Mutating a nanobody against a bacterial DUF3788 protein

The target was a bacterial DUF3788 domain-containing protein: MEDLLKEETYSFVSPRDKKFIIAFDAEMDRLGYTSNQTIGDGYCWGRKMIIYTKAGVKSKKSYARIYLRENNLILRMYFSSVDKQRQAIEQAPDYIQQAFTGDYGACKHCHNMKEDSSCSHRKSYTIHGKQYEFCDGFAFWFFSPDLARIPEYIKLFLAFYPEKRKK

The starting binder was this nanobody, numbered sequentially like the target: QVQLAETGGGLVQPGGARTLSCAASESLSSINLMGWYRQAPGKPRELVAEIDTSDYTKYGDSLKGRFTISRDNAANTVNLQMNNLAPEDTALYYCNAIGLRGGGPVDYWGQGTQVTVSS

A model of the two together, with the target as the first chain:
Amino acid sequence: MEDLLKEETYSFVSPRDKKFIIAFDAEMDRLGYTSNQTIGDGYCWGRKMIIYTKAGVKSKKSYARIYLRENNLILRMYFSSVDKQRQAIEQAPDYIQQAFTGDYGACKHCHNMKEDSSCSHRKSYTIHGKQYEFCDGFAFWFFSPDLARIPEYIKLFLAFYPEKRKK
Amino acid sequence: QVQLAETGGGLVQPGGARTLSCAASESLSSINLMGWYRQAPGKPRELVAEIDTSDYTKYGDSLKGRFTISRDNAANTVNLQMNNLAPEDTALYYCNAIGLRGGGPVDYWGQGTQVTVSS
Repeated sequence: MEDLLKEETYSFVSPRDKKFIIAFDAEMDRLGYTSNQTIGDGYCWGRKMIIYTKAGVKSKKSYARIYLRENNLILRMYFSSVDKQRQAIEQAPDYIQQAFTGDYGACKHCHNMKEDSSCSHRKSYTIHGKQYEFCDGFAFWFFSPDLARIPEYIKLFLAFYPEKRKK
Repeated sequence: QVQLAETGGGLVQPGGARTLSCAASESLSSINLMGWYRQAPGKPRELVAEIDTSDYTKYGDSLKGRFTISRDNAANTVNLQMNNLAPEDTALYYCNAIGLRGGGPVDYWGQGTQVTVSS
């Protein structure tokens, strides 16, 4: 990742944001999740995007994404069964909890895509005794992630995707 | 549509102080991240300061200790206090906001306010 980010194509990414990407990529790789050292098109939410998939499996399920933007990064993490990790979320810093307690769950655009079906991605969960509703494909966005926050991002990720137990 | 209006720019003497203010057309509670950026002639735009909904702040590397960002939820503004200004701080200062709209993040920018520090 570090050598890849030195290319002129990525000169729009600040040195601070490159440090975040390098450190986060190293942590995900250590956990068995890979970017395949590939930076692709970011489409709607960034100039470029890094996608994390599980290493050594055929599935291309996305577990996390980093959107590389002109002025900052956005980290997106894919989580399900949020209620099972309620305690971990409730004990986390405010900047973690805010990804789950914001008013982001209004899936107004999903109605335009799925007129003939209920949206299977709409889920509800409870944080601090209050119910929230979210689209699990869109709901967990971390704005302008910082190097100092990586330990908490990884702690949250491992709550949802525990490491394999060794024999 | 969030609209941002910057005020507080102008000419200032070296060593002086100035406060920039950014008024948002929507409640700050509906905005996930707000910040100040600056661009000097012939240079790339750079982060000055940003603040999230939990009052966590981030500053540009060379600006720590001289500049302070804060939110005023009652006035619906984000303010940048600038101290000990020097000619290298001369730039067009932009307010930025990011909010979740229509299933994804959307950026909003002000038109900028000029700060000029006399040499």

All structures, and all gains, losses and neutral effects, are computed estimates rather than measurements.

Trial 1 tested Y59→Q/G103→I, which would probably leave binding about the same. Position 59 in CDR2 hydrogen-bonded to target R16 through its backbone, so glutamine kept that bond. In CDR3, glycine had only grazed the target, while isoleucine packed against its W45 and F138. The starting design remained the running best.

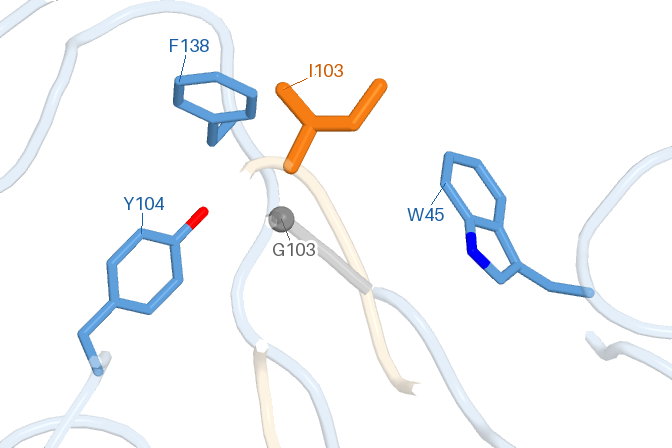
G103→I near target W45, Y104 and F138, with the old side chain gray, the new one orange and target residues blue. Only one of the repeated predictions is pictured each time, with dashes for its possible hydrogen bonds; the discussion ignores those that don't recur across predictions.

In trial 2, introducing L100→R/G103→N produced a predicted loss in binding, and the pair was dropped. The CDR3 leucine had lain against target Y104, W141 and F143; arginine kept only W141, while the new asparagine met target F138. Leucine plausibly suited this aromatic patch better than a charged side chain, though neither mutation was tested alone.

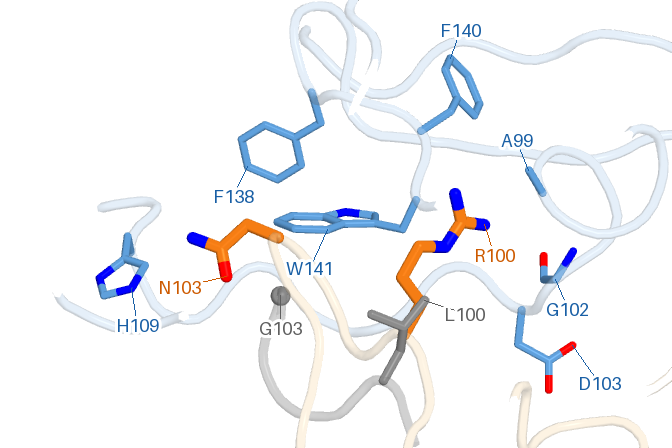
L100→R/G103→N near target D103, F138 and W141.

In trial 3, S30→R/Y56→F made for a better predicted binder. The CDR1 serine had made no lasting contact, whereas the long, positive arginine formed a salt bridge with target D103. In CDR2, phenylalanine gave up tyrosine's hydrogen bond to target D146 but packed against both D146 and R149. Either mutation could have supplied the gain, and both entered the running best.

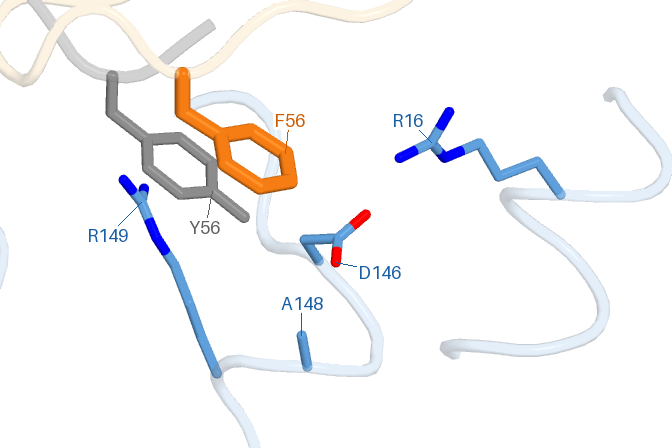
Y56→F beside target D146 and R149.

Trial 4 brought G104→K, which left the nanobody binding about as well in the model. This CDR3 lysine rested on target W45, and binder G103 gained a backbone hydrogen bond to target W141. However, the lysine also approached the positive target R76, and repulsion may have offset the new contacts. Glycine stayed.

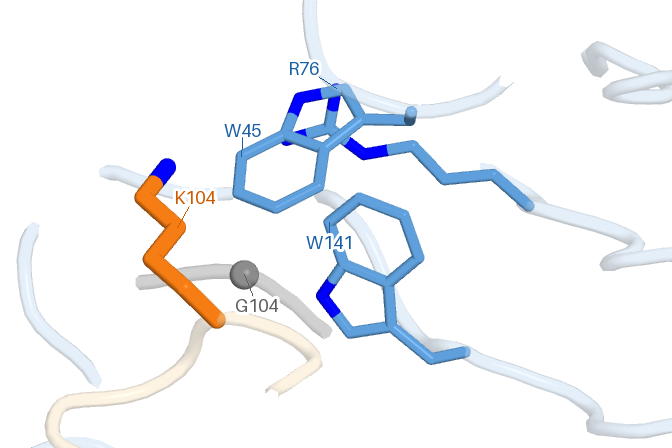
G104→K with target W45, R76 and W141.

With L33→A/T57→Y in trial 5, predicted binding worsened sharply. Shortening the CDR1 leucine removed most of its packing on target S144, and the CDR2 tyrosine lost threonine's faint contact with target R16. Binder K58 also lost its hydrogen bonds to S144 and its salt bridge to target D146. The damage thus seemed to spread to a neighbouring polar network, and neither mutation was kept.

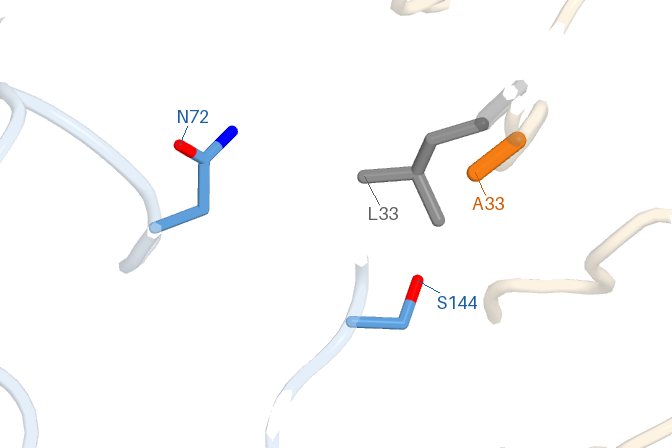
L33→A near target N72 and S144.

With D52→K in place in trial 6, predicted binding fell steeply. The CDR2 aspartate had formed a salt bridge with target R149. Lysine found a hydrogen bond to the backbone of target F143, but put positive charge beside R149, and binder L33, F56 and K58 each lost a contact. Turning attraction into repulsion was the likely cause, and aspartate was retained.

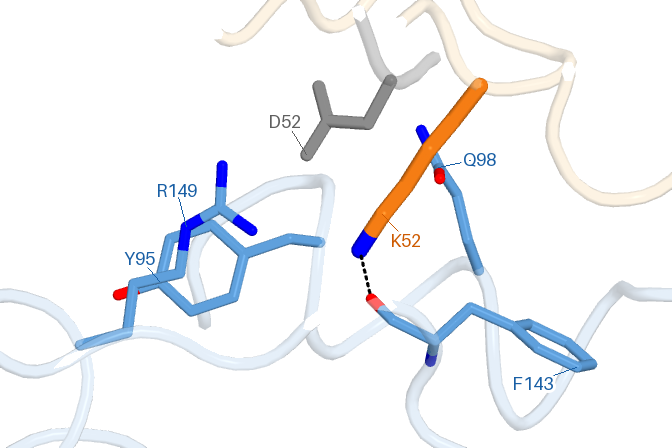
D52→K among target Y95, Q98, F143 and R149.

Trial 7 tested E50→F/G104→S, which would probably compromise binding. Phenylalanine in CDR2 could pack on target S144 but could not replace glutamate's hydrogen bond to it. Serine lay against target W45, and binder L33 and G103 gained contacts, but the salt bridge from binder R30 to target D103 disappeared. The lost polar interactions may have outweighed the gains, and the pair was set aside.

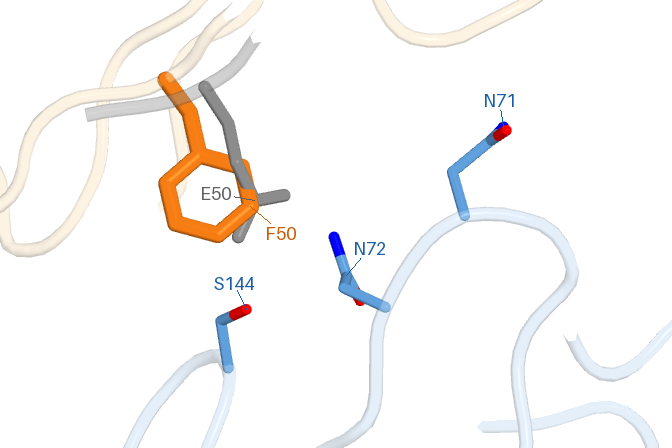
E50→F near target N71, N72 and S144.

In trial 8, introducing G103→R produced no clear change in predicted binding. Like glycine, arginine only brushed target W45 and W141, and it formed no salt bridge with the nearby target D136. A charge without a partner apparently added little, and the running best stood.

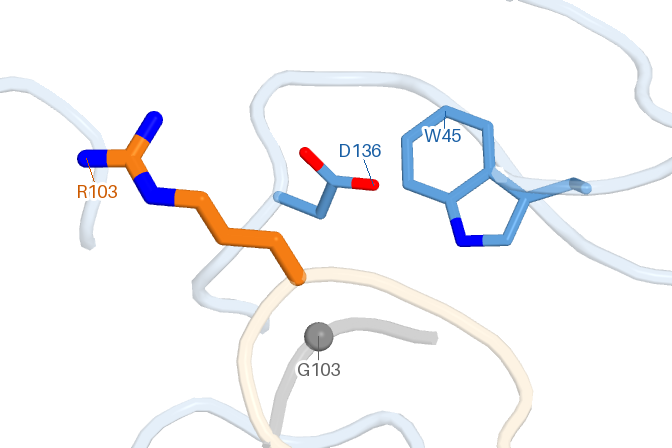
G103→R with target W45 and D136.

In trial 9, E50→D/P105→D made for a far worse predicted binder and was discarded. No reliable pose emerged, so the new contacts were unknown. Aspartate might have been too short to keep E50's bond to target S144. In CDR3, it replaced a proline nestled among target W45, I74, W141 and F143, a hydrophobic setting where charge is usually costly.

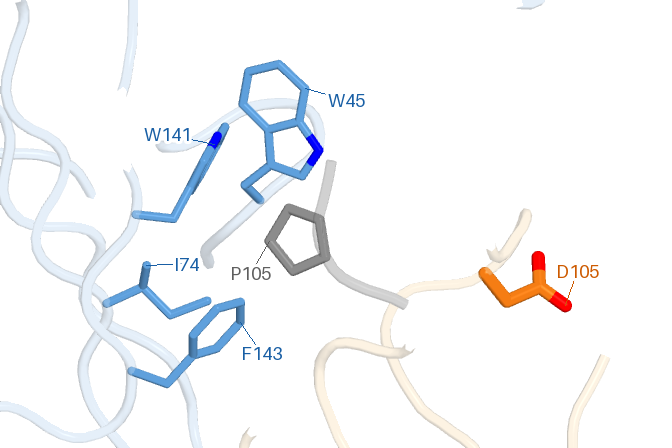
P105→D laid onto the earlier pose, with target W45, I74, W141 and F143.

Trial 10 brought G104→F, which left modelled binding much as before. The ring packed against target W45, F138 and W141. Binder G103 gained backbone hydrogen bonds to target Y104 and W141, and binder L33 reached target F143. These contacts did not explain the flat outcome, and the mutation was not carried forward.

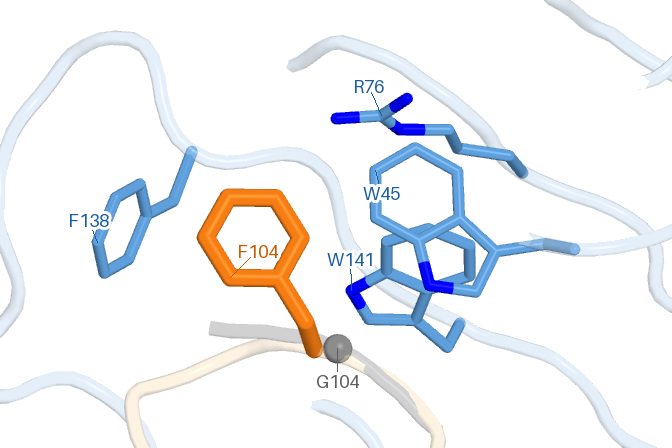
G104→F among target W45, R76, F138 and W141.

With F56→E/P105→Y in trial 11, predicted binding worsened greatly. Glutamate lost the phenylalanine's packing on target D146 and R149, and binder K58 lost its salt bridge to D146. Tyrosine kept all of proline's partners and added hydrogen bonds to target R69 and the W45 backbone. An acid near D146 may have been unwelcome, or proline may have offered something beyond contacts. Both mutations were dropped.

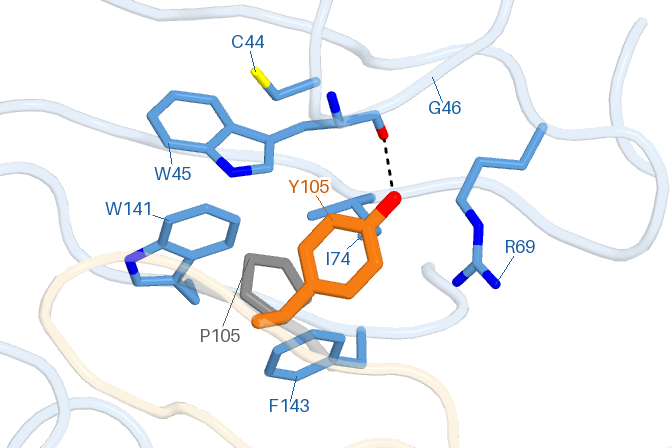
P105→Y with target W45, R69, I74, W141 and F143.

With I98→V in place in trial 12, predicted binding rose. Both side chains packed on target F143 from CDR3, so the contacts offered no explanation. Valine is similarly branched and hydrophobic but one carbon smaller, and perhaps fitted more comfortably. It joined R30 and F56 in the running best.

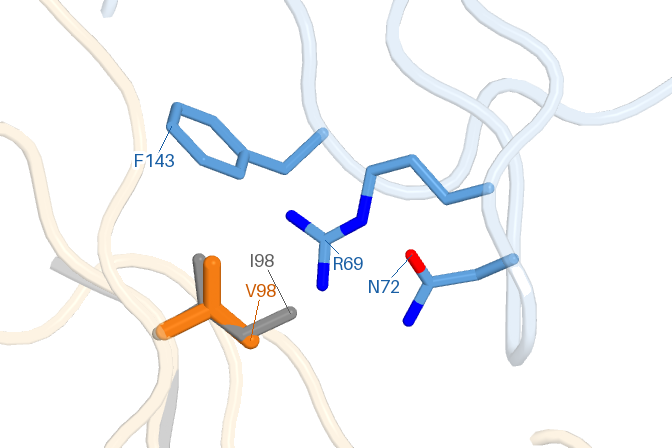
I98→V near target R69, N72 and F143.

Trial 13 tested G103→F, which would probably leave binding essentially untouched. The ring lay against target C110, in place of glycine's glancing contacts with W45 and W141. As with arginine, a larger side chain here brought no evident advantage, so glycine remained.

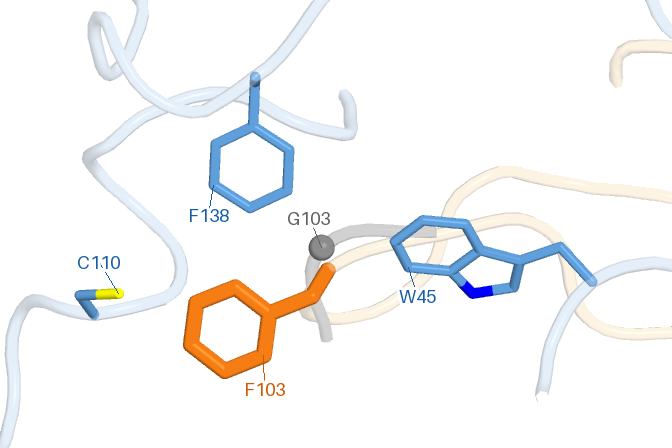
G103→F with target W45, C110 and F138.

In trial 14, introducing E50→L produced a predicted loss in binding. Leucine could not hydrogen-bond to target S144 and only skimmed it and target N71 and N72. This single mutation supported the inference from trial 7 that these polar surroundings favored a hydrogen-bonding side chain. Glutamate was kept.

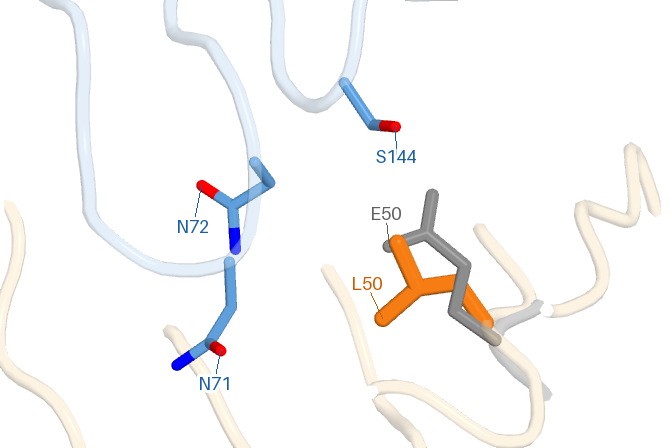
E50→L beside target N71, N72 and S144.

In trial 15, N32→V/P105→I made for a much poorer predicted binder and was rejected. Valine in CDR1 still packed on target F143, and isoleucine kept proline's hydrophobic partners. Elsewhere, binder Y37 gained a hydrogen bond to the target N71 backbone, but R30 lost its salt bridge, F56 its packing on target D146, and V98 its packing on F143. Similar local contacts had not preserved the wider fit.

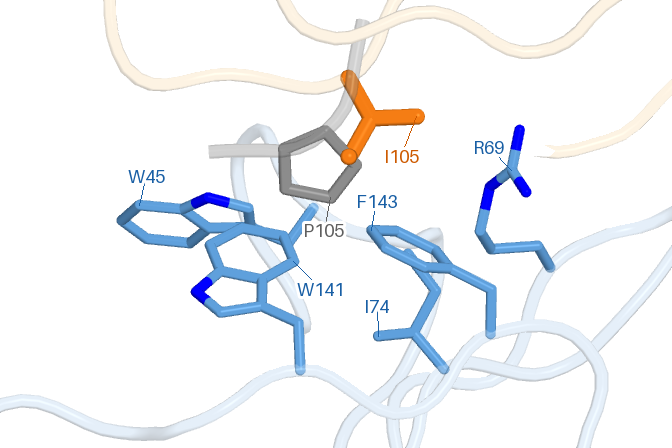
P105→I among target W45, I74, W141 and F143.

Trial 16 brought D52→E/P105→Y, which made the nanobody bind far worse in the model. Glutamate kept the salt bridge to target R149 and added a hydrogen bond to target Q98, but the pose shifted and tyrosine had no stable contact. Binder S54 and D61 gained interactions, while F56 and K58 lost packing on target D146. Suspicion fell on removing proline, although the longer acid could have contributed. Neither was kept.

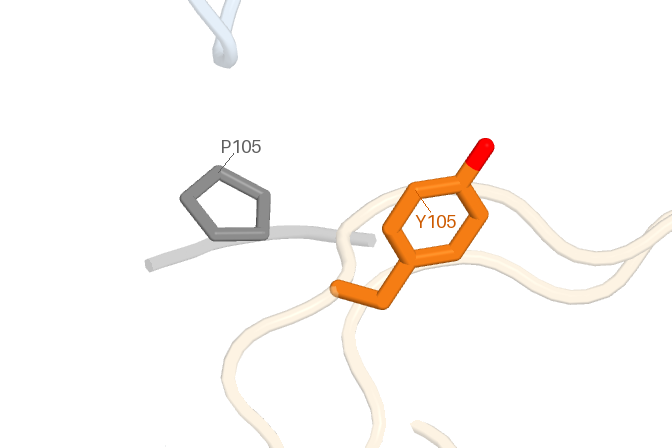
P105→Y with the old binder laid onto the new pose, and no target residue near enough to draw.

With N32→R in trial 17, predicted binding held roughly steady. Arginine packed on target F143 as asparagine had, without forming a salt bridge, and binder S54 lost a hydrogen bond to target Q98. The position seemed to tolerate a longer side chain without profiting from it, and asparagine stayed.

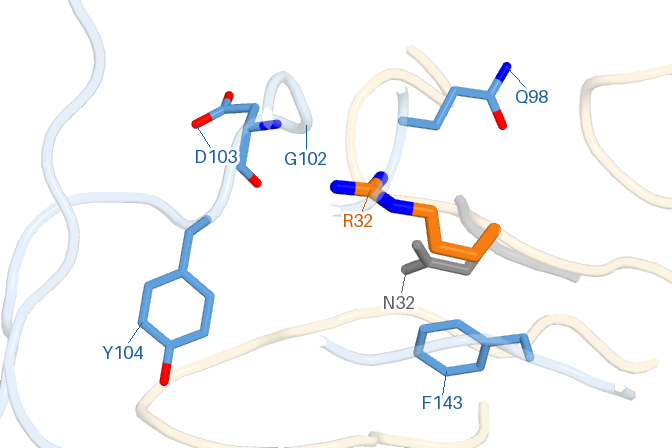
N32→R near target Q98, D103, Y104 and F143.

With P105→N in place in trial 18, predicted binding fell sharply, and proline was retained. The pose moved and asparagine lost steady contact with the target. Binder V106 came to rest on target W45, but L100 left target Y104, W141 and F143. Here the proline's removal was enough by itself. Since even hydrophobic replacements had appeared only in much poorer designs, its rigid ring probably helped shape CDR3 as well as providing packing.

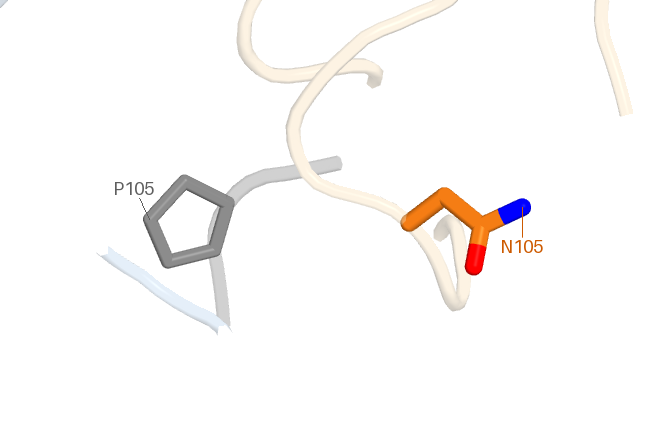
P105→N with the old binder laid onto the new pose, and no target residue near enough to draw.

The overall best design carried S30→R/Y56→F/I98→V, had a confidently modelled interface, and was predicted to bind far better than the start: QVQLAETGGGLVQPGGARTLSCAASESLSRINLMGWYRQAPGKPRELVAEIDTSDFTKYGDSLKGRFTISRDNAANTVNLQMNNLAPEDTALYYCNAVGLRGGGPVDYWGQGTQVTVSS

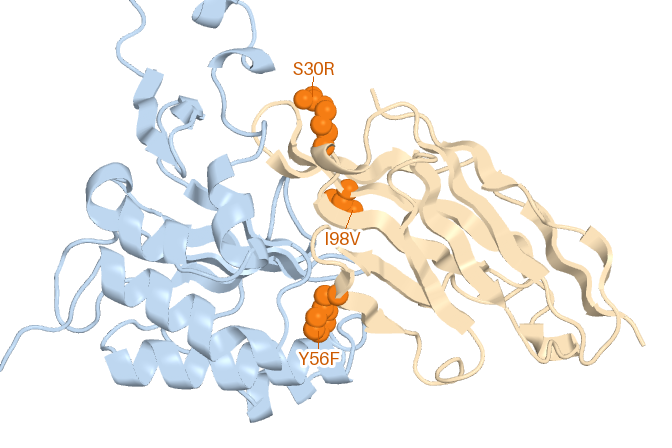
The final complex, with the target pale blue, the binder pale orange and the side chains that differ from the start as orange spheres.

For this target, the predictions favor compact hydrophobic CDR3 side chains against the surface formed by its W45, I74, Y104, W141 and F143. That means proline at binder position 105, leucine at 100, and valine over isoleucine at 98.

Around that core, they favor matched polar partners: binder D52 for target R149, E50 for S144, and K58 for S144 and D146. R30 facing target D103 and F56 lying on D146 and R149 were favored as a pair, and L33 appears worth keeping against S144. Binder T53 and S54 hydrogen-bonding to target Q98, Y37 against N71 and D107 paired with R69 also supported the modelled interface, but were never varied.

The predictions argue against replacing binder P105, putting positive charge at 52, or making 50 hydrophobic. Binder positions 103 and 104, and on thinner evidence 32 and 59, appear tolerant, but extra bulk or contacts there brought no predicted gain.